# A helical minibinder against an archaeal metal-dependent transcriptional regulator

The starting design was a 63-residue, two-helix minibinder that laid its first helix across a largely helical face of an archaeal metal-dependent transcriptional regulator. Every structure and outcome described here came from computation, with nothing measured.

Target sequence: MEDYLEAIYDLEMEKGYATTGEISSHLNINPASVTEMIQKLGRLGFVTYKKYRGVALTLKGRKAGESIKKRHDILSTFLMLLGIDKETAERDACKIEHDVDPITLDRLEKFVQFIQDAPHDPKWLKHFRYYIKTGEHPKCNKV

Starting binder: SNFFRRRFIINKEIRKLQRILFAIMDAMDRGGLSPEQQRRAEEREAILREQIRELKRELRKMN

Folding the sequences together gives this model.
């Protein structure tokens, strides 16, 4: 369900429209399954049909899509802060993002923002990356 | 030169532009625009999509 909302969000932003065929291609899911999920999302108030644009997100659907994308970004950024490469962090964020409780996401968001709002990288982050490479804490004056 | 700060700024700008783009799409969907207003909305839509694409390209180059 969340993967569909994200796909429709991205297709609307990229192309201005989202047909069931494009959603099927984007998600690599057969068209019959896509049609069934779109009908379910319509009943739940997340999507509607627009005559010239195909499947479109409602206001409720857009808020959900934005939230899903933000959650992914928070998780992937946190993993990159730990020193994980971008490609691995984004892949692993996709694997875990649906299983993380709201309080955990709230704290991760605040932690990530705390780092991002700083003009310079925190010294403890540089010390942590040194520890990743060496297995040792840096000396006071060396990192 | 904070990599995470730069990435955050770019992502924040993308989300801002996406909200504006949705507002324009909603205005066109409601109807009642003159032909001139419709053309202007479509032009703004195209500009915003290109701006979003450029910012996404910039994000992909970061690493």
């Amino acid at each position: 369900m969340e993967d569909y909302l994200e796909a429709i969000y991205d297709l609307e932003m990229e192309k201005g429209y989202a047909t069931t065929g494009e959603i099927s291609s984007h998600l690599n899911i057969n068209p019959a399954s896509v049609t069934e999920m779109i009908q379910k999302l319509g009943r739940l108030g997340f999507v509607t049909y627009k005559k010239y644009r195909g499947v479109a997100l409602t206001l409720k659907g857009r808020k959900a899509g934005e939230s899903i994308k933000k959650r992914h970004d928070i998780l992937s950024t946190f993993l990159m802060l730990l020193g994980i490469d971008k490609e691995t962090a984004e892949r692993d964020a996709c694997k875990i993002e649906h299983d993380v409780d709201p309080i955990t996401l709230d704290r991760l968001e605040k932690f990530v923002q705390f780092i991002q709002d700083a003009p310079h990288d925190p010294k403890w982050l540089k010390h942590f990356r040194y520890y990743i490479k060496t297995g040792e804490h840096p000396k006071c004056n060396k990192v | 030169s904070n990599f995470f700060r730069r990435r955050f700024i770019i992502n924040k700008e993308i989300r801002k532009l996406q909200r504006i783009l949705f507002a324009i799409m909603d205005a066109m969907d409601r109807g009642g625009l003159s032909p001139e207003q419709q053309r202007r909305a479509e032009e703004r839509e195209a500009i915003l999509r290109e701006q979003i694409r450029e910012l996404k390209r910039e994000l992909r180059k970061m690493n």

Near the binder's N-terminus, Phe4 rested on a patch formed by target Thr77, Met80 and Leu81. Midway along the helix, binder Gln18, Leu21 and Phe22 gathered around target Met13. Further on, binder Asp26 and Asp29 met a basic cluster of target Lys50, Arg53 and Arg62. Each new design was made from, and compared with, the best so far, called the incumbent.

## The surface around target Met13

The first design changed binder Gln18 to Glu and Phe22 to Tyr, and it ranked far worse. Gln18 had hydrogen-bonded to target Tyr9, while Phe22 lay against target Tyr9, Glu12, Met13 and Arg62. The variant could not be placed reliably on the target, so there were no new contacts to explain the loss or apportion it.

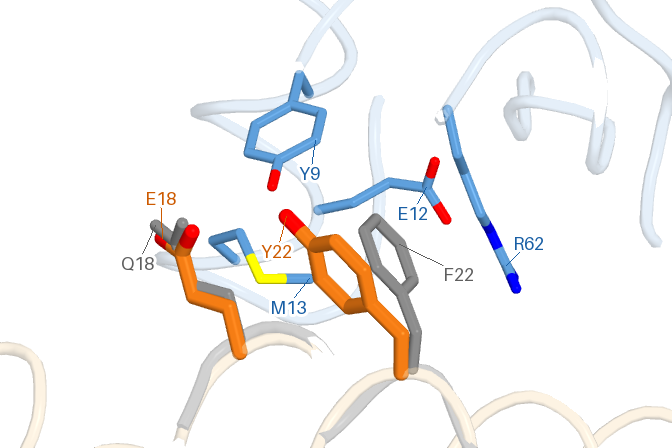
Gln18 to Glu and Phe22 to Tyr, overlaid on the earlier pose, with old side chains gray, new ones orange, and target Tyr9, Glu12, Met13 and Arg62 blue. These views use one predicted model apiece and draw its polar contacts as dashes; the text follows the consensus of the predictions, so the two can differ.

Changing Arg49 to Glu, on the binder's second helix, was predicted to impair binding severely. The arginine had hydrogen-bonded to the backbone of target Glu12 and Met13. Glutamate cannot donate hydrogen bonds to backbone carbonyls, a plausible cause, although again no dependable pose emerged.

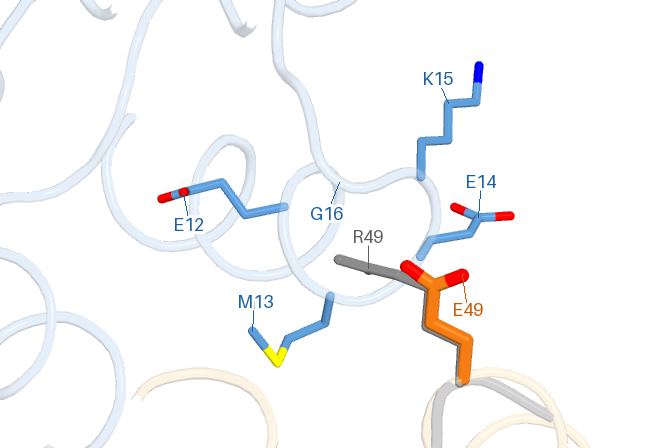
Arg49 to Glu, overlaid on the earlier pose beside target Glu12 through Gly16.

## The two ends of the first helix

With binder Arg7 changed to Thr and Met25 to Asp, the modelled interface deteriorated. Thr7 still touched target Met80 but lacked the arginine's salt bridge to Asp73 and hydrogen bond to Thr77. Asp25 gave up packing against target Arg53 and put negative charge near target Glu12. Binder Leu21 and Phe22 also lost contact with target Met13. Either substitution could have been responsible.

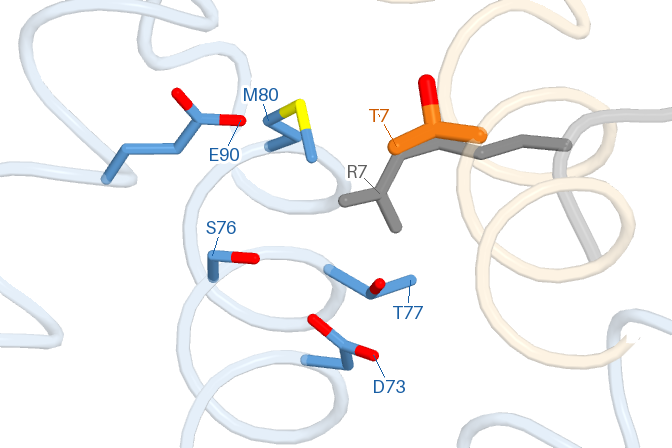
Arg7 to Thr, with target Asp73, Thr77 and Met80.

The next design changed binder Phe4 to Tyr, Phe8 to Arg and Phe22 to Tyr, and was predicted to strengthen binding. Tyr4 kept target Thr77 and Leu81, left Met80, reached Ile115, Gln116 and Leu125, and hydrogen-bonded to Arg129. Arg8 preserved the packing against target Gln116 and added a salt bridge to Asp117. Tyr22 retained its neighbours and gained a hydrogen bond to target Glu12.

Each new side chain thus combined packing with a polar partner, though none could be credited alone. All three were carried forward in the new incumbent.

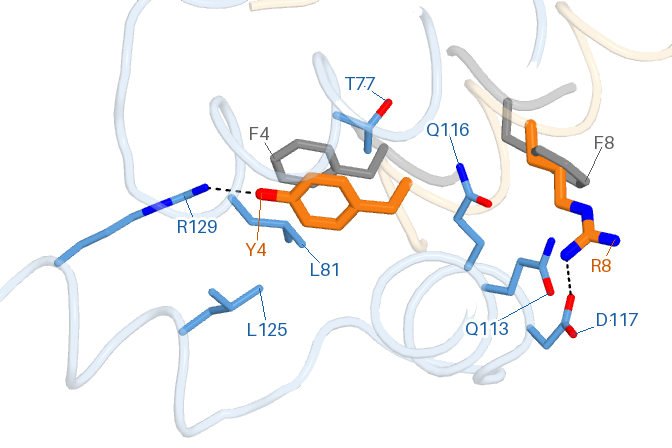
Phe4 to Tyr and Phe8 to Arg, with target Thr77, Leu81, Gln116, Asp117, Leu125 and Arg129.

Changing binder Phe3 to Trp left the ranking essentially unchanged. The phenylalanine had only grazed target Asp121, whereas the larger indole reached Met80. That contact apparently added too little, and the incumbent kept Phe3.

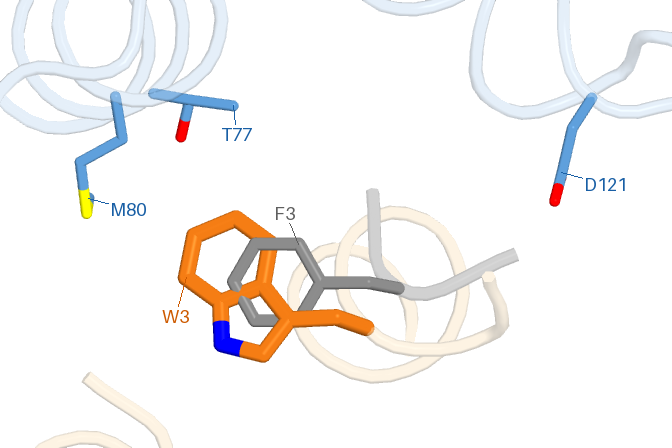
Phe3 to Trp, with target Thr77, Met80 and Asp121.

## The basic cluster and its surroundings

A design combining binder Asn2 to Pro, Gln18 to Glu and Met25 to Arg ranked worse. Proline lost the asparagine's hydrogen bonds to the backbone of target Ile115 and Ala118, while Glu18 kept the glutamine's contacts. Met25 had lain against target Gly16 and Arg53; Arg25 hydrogen-bonded to that glycine's backbone but brought its positive charge close to target Arg53. Binder Asp26 and Asp29 also lost their salt bridges to target Lys50, so there were several possible causes.

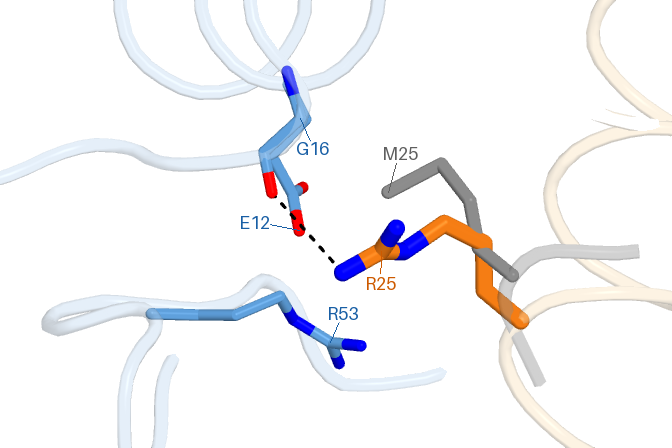
Met25 to Arg, with target Glu12, Gly16 and Arg53.

When binder Ser1 went to Ala, Arg15 to His and Asp29 to Asn, the modelled interface deteriorated sharply. Ser1 had hardly engaged the target, but His15 lost the arginine's packing against target Glu66, and neutral Asn29 merely brushed target Lys50 and Arg53, where aspartate had formed salt bridges. Removing that charge seemed a likely contributor, although it was not tested alone.

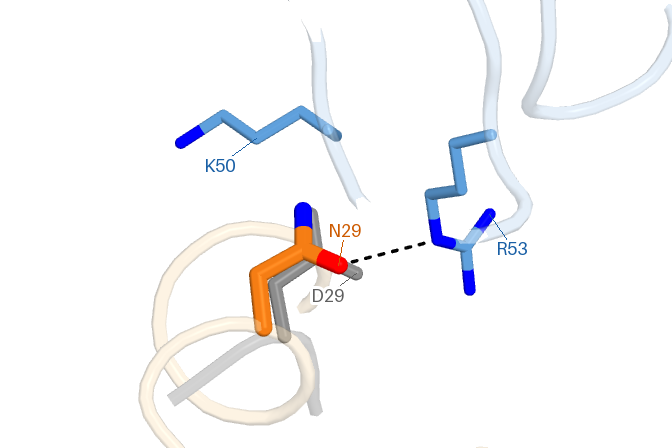
Asp29 to Asn, facing target Lys50 and Arg53.

Binder Gln18 to Ala together with Met25 to Arg ranked about level with the incumbent and was not kept. Ala18 lost the hydrogen bond to target Tyr9 but still touched Met13. Arg25 again bonded to the backbone of target Gly16 while lying near the like charge of Arg53. Meanwhile, binder Arg49 gained packing against target Met13, Glu14 and Lys15, so gains and losses may have cancelled.

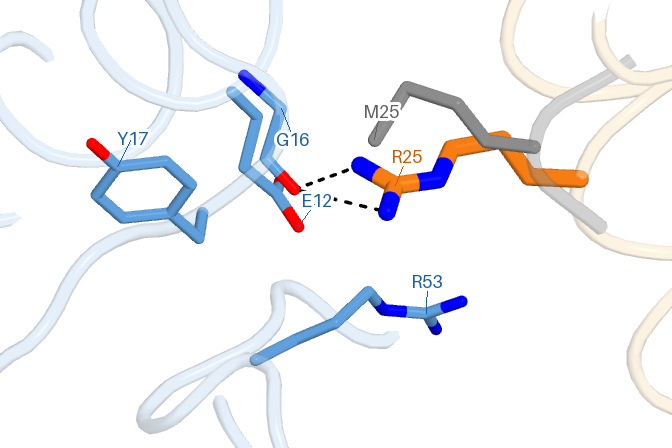
Met25 to Arg, with target Glu12, Gly16, Tyr17 and Arg53.

On its own, binder Met25 to Arg was predicted to weaken binding. The arginine gained a salt bridge to target Glu12 and a hydrogen bond to the Gly16 backbone, but sat close to target Lys50, Arg53 and Arg62. Repulsion probably outweighed the new bonds at a site that neutral methionine had occupied without that cost. By comparison, Ala18 appeared to have offset the penalty in the preceding design.

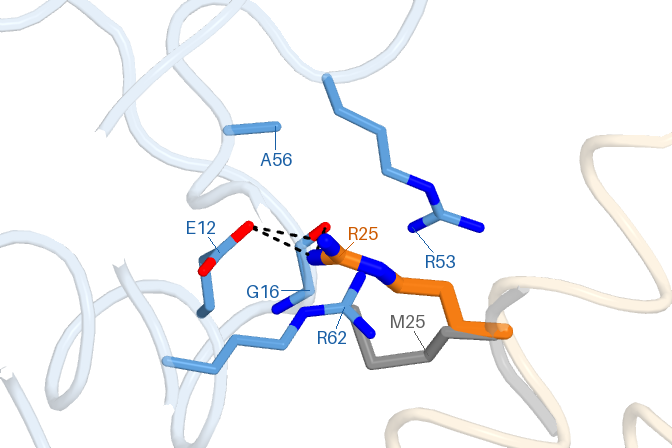
Met25 to Arg, with target Glu12, Gly16, Arg53 and Arg62.

Pairing binder Leu21 to Val with Met25 to Arg gave a design that ranked far worse. Arg25 again lay near target Arg53, and binder Asp26 lost its salt bridge to target Lys50. The drop exceeded that for Arg25 alone, implicating valine, yet Val21 still touched target Met13. The contacts did not explain the difference; valine's shorter reach and lower helix propensity might.

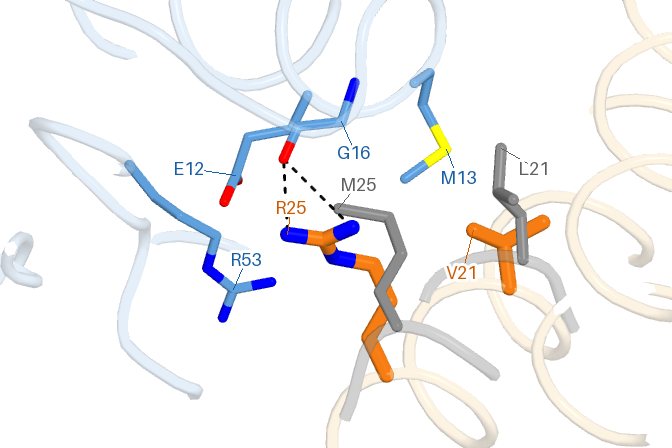
Leu21 to Val and Met25 to Arg, with target Glu12, Met13, Gly16 and Arg53.

## The binder's N-terminal loop

Substituting binder Ser1 to Gln made no appreciable difference to predicted binding. Serine had only skimmed target Asp121, and glutamine found no lasting partner, as is common at a chain end. Binder Tyr4 gained a backbone hydrogen bond to target Gln116, but the incumbent stood.

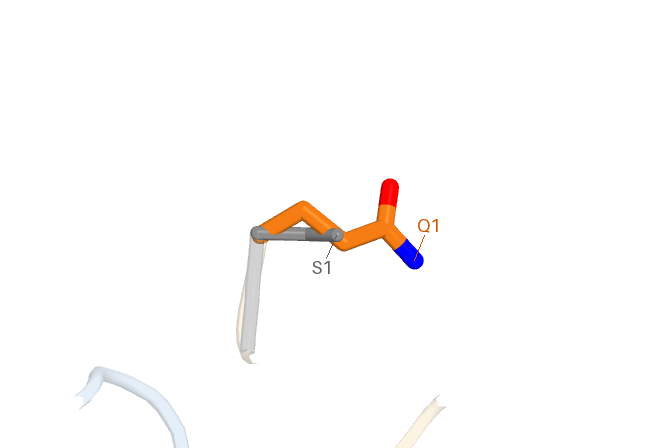
Ser1 to Gln, with no target residue near enough to draw.

With binder Asn2 changed to Pro, the modelled interface held about steady. Asparagine's hydrogen bonds to the target backbone and its packing against target His120 and Asp121 gave way to a glancing contact with Pro119. A new backbone hydrogen bond between binder Ser1 and target Ile115 may have compensated. Asn2 was retained.

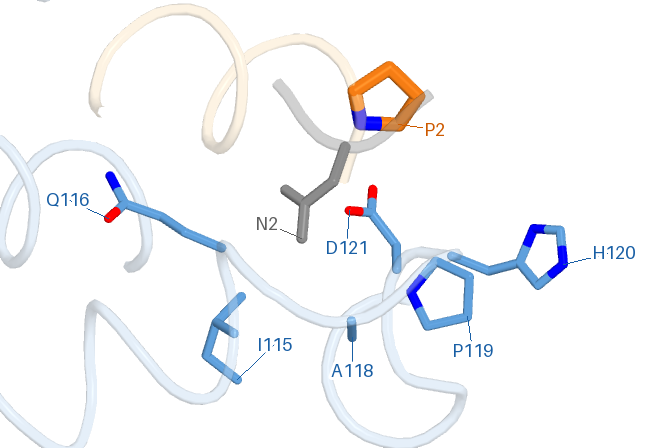
Asn2 to Pro, with target Ile115, Ala118, Pro119, His120 and Asp121.

## Across from target Tyr9 and Arg53

Changing binder Gln18 to Ala and Met28 to Glu improved the modelled interface. Met28 had scarcely reached target Arg53, whereas Glu28 formed a salt bridge with it. Ala18 again surrendered the hydrogen bond to target Tyr9, and binder Arg49 again settled against target Met13 and Glu14, perhaps helped by the smaller side chain. Charge pairing and closer packing could both have contributed, and both substitutions passed into the new incumbent.

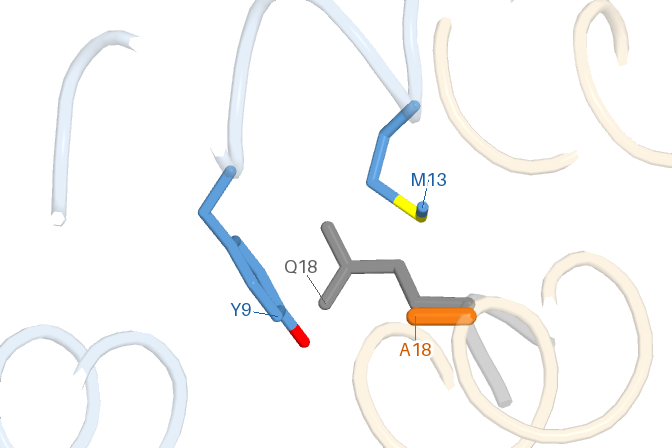
Gln18 to Ala, with target Tyr9 and Met13.

## The nonpolar contacts along the first helix

Binder Phe3 to Trp, made on this incumbent, was predicted to improve binding. Phe3 had no stable contact here, but the indole spread across target Thr77, Met80 and Leu81. Binder Arg5 gained a salt bridge to target Asp121 and a hydrogen bond to the His120 backbone, while binder Tyr4 gained packing against target Ile115 and lost its bond to Arg129.

Earlier, the same substitution had reached only target Met80, so fuller coverage of the patch probably made the difference. This design became the incumbent.

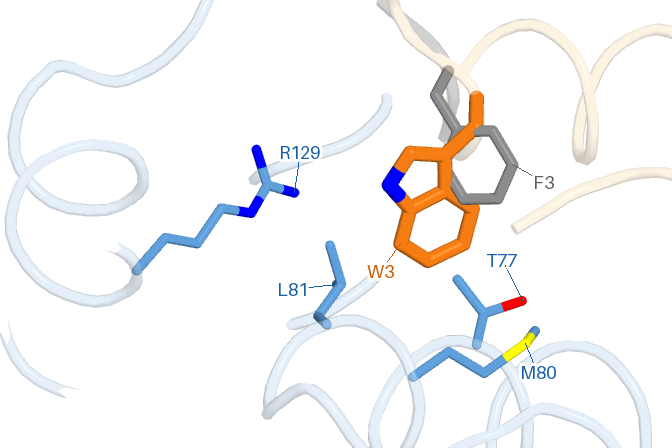
Phe3 to Trp, with target Thr77, Met80, Leu81 and Arg129.

The combination of binder Leu21 to Val and Met25 to Arg was then repeated, and it ranked worse. Val21 kept target Met13, and Arg25 formed a salt bridge with target Glu12 but still lay near Arg53, consistent with repulsion. Far along the helix, binder Trp3 lost target Thr77 and Leu81, suggesting that the disturbance extended beyond the substituted sites.

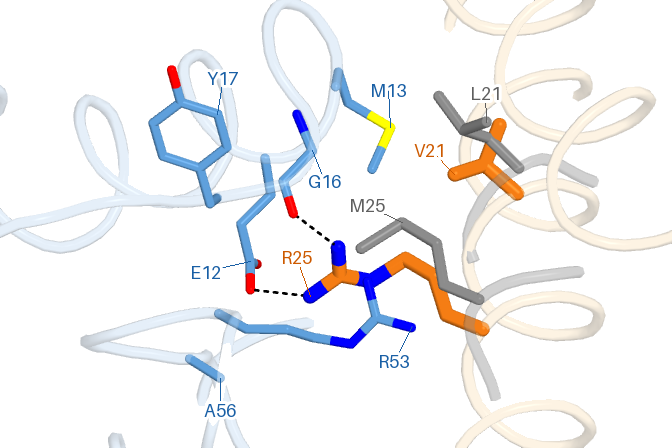
Leu21 to Val and Met25 to Arg, with target Glu12, Met13, Gly16, Tyr17 and Arg53.

Changing binder Trp3 to Arg and Tyr4 to Thr was predicted to impair binding. Arg3 made no persistent contact where the indole had covered the patch, and Thr4 kept only target Leu81, losing Ile115, Gln116, Asp121 and Leu125. Lost aromatic packing was the likely cause, although the two positions could not be separated.

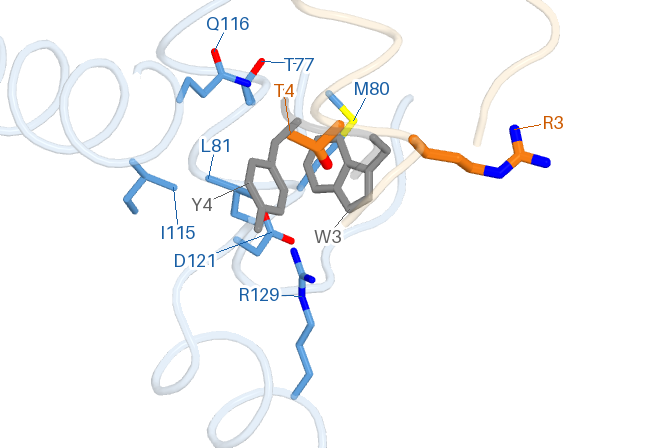
Trp3 to Arg and Tyr4 to Thr, with target Thr77, Met80, Leu81, Ile115, Gln116 and Asp121.

## The interface as a whole

The best design carried Phe3 to Trp, Phe4 to Tyr, Phe8 to Arg, Gln18 to Ala, Phe22 to Tyr and Met28 to Glu. It ranked far better than the start, and its interface was predicted with confidence.

Final binder: SNWYRRRRIINKEIRKLARILYAIMDAEDRGGLSPEQQRRAEEREAILREQIRELKRELRKMN

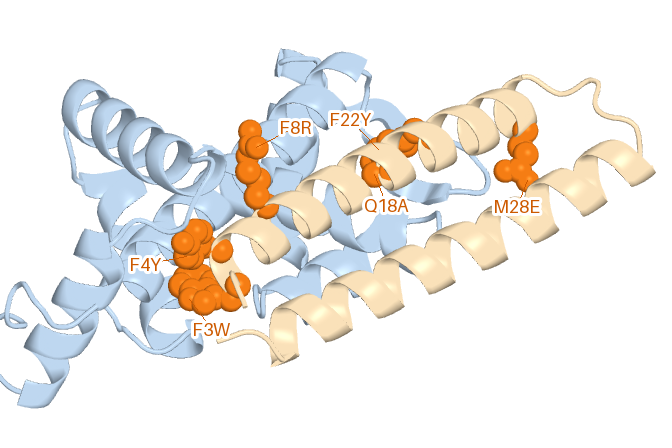
The final complex, with the target pale blue, the binder pale orange, and side chains that differ from the start as orange spheres.

The predictions favored large aromatics at binder positions 3 and 4, covering target Thr77, Met80, Leu81 and the adjoining Ile115 and Leu125. They favored arginines at binder positions 7 and 8, opposite target Asp73 and Asp117. Around target Met13, the preferred binder had a small Ala18, Leu21 and an aromatic Tyr22, with Arg49 donating hydrogen bonds to the target backbone. Facing the basic cluster, it had neutral Met25 and acids at 26, 28 and 29. Several of these preferences rested on grouped substitutions, and that for Asp26 on contacts alone.

The predictions argued against reversing the charge at binder position 49 and against arginine at 25, even when it made new bonds. Designs that shortened Leu21 to valine, neutralized Asp29 or removed the N-terminal aromatics also ranked worse, each alongside other substitutions.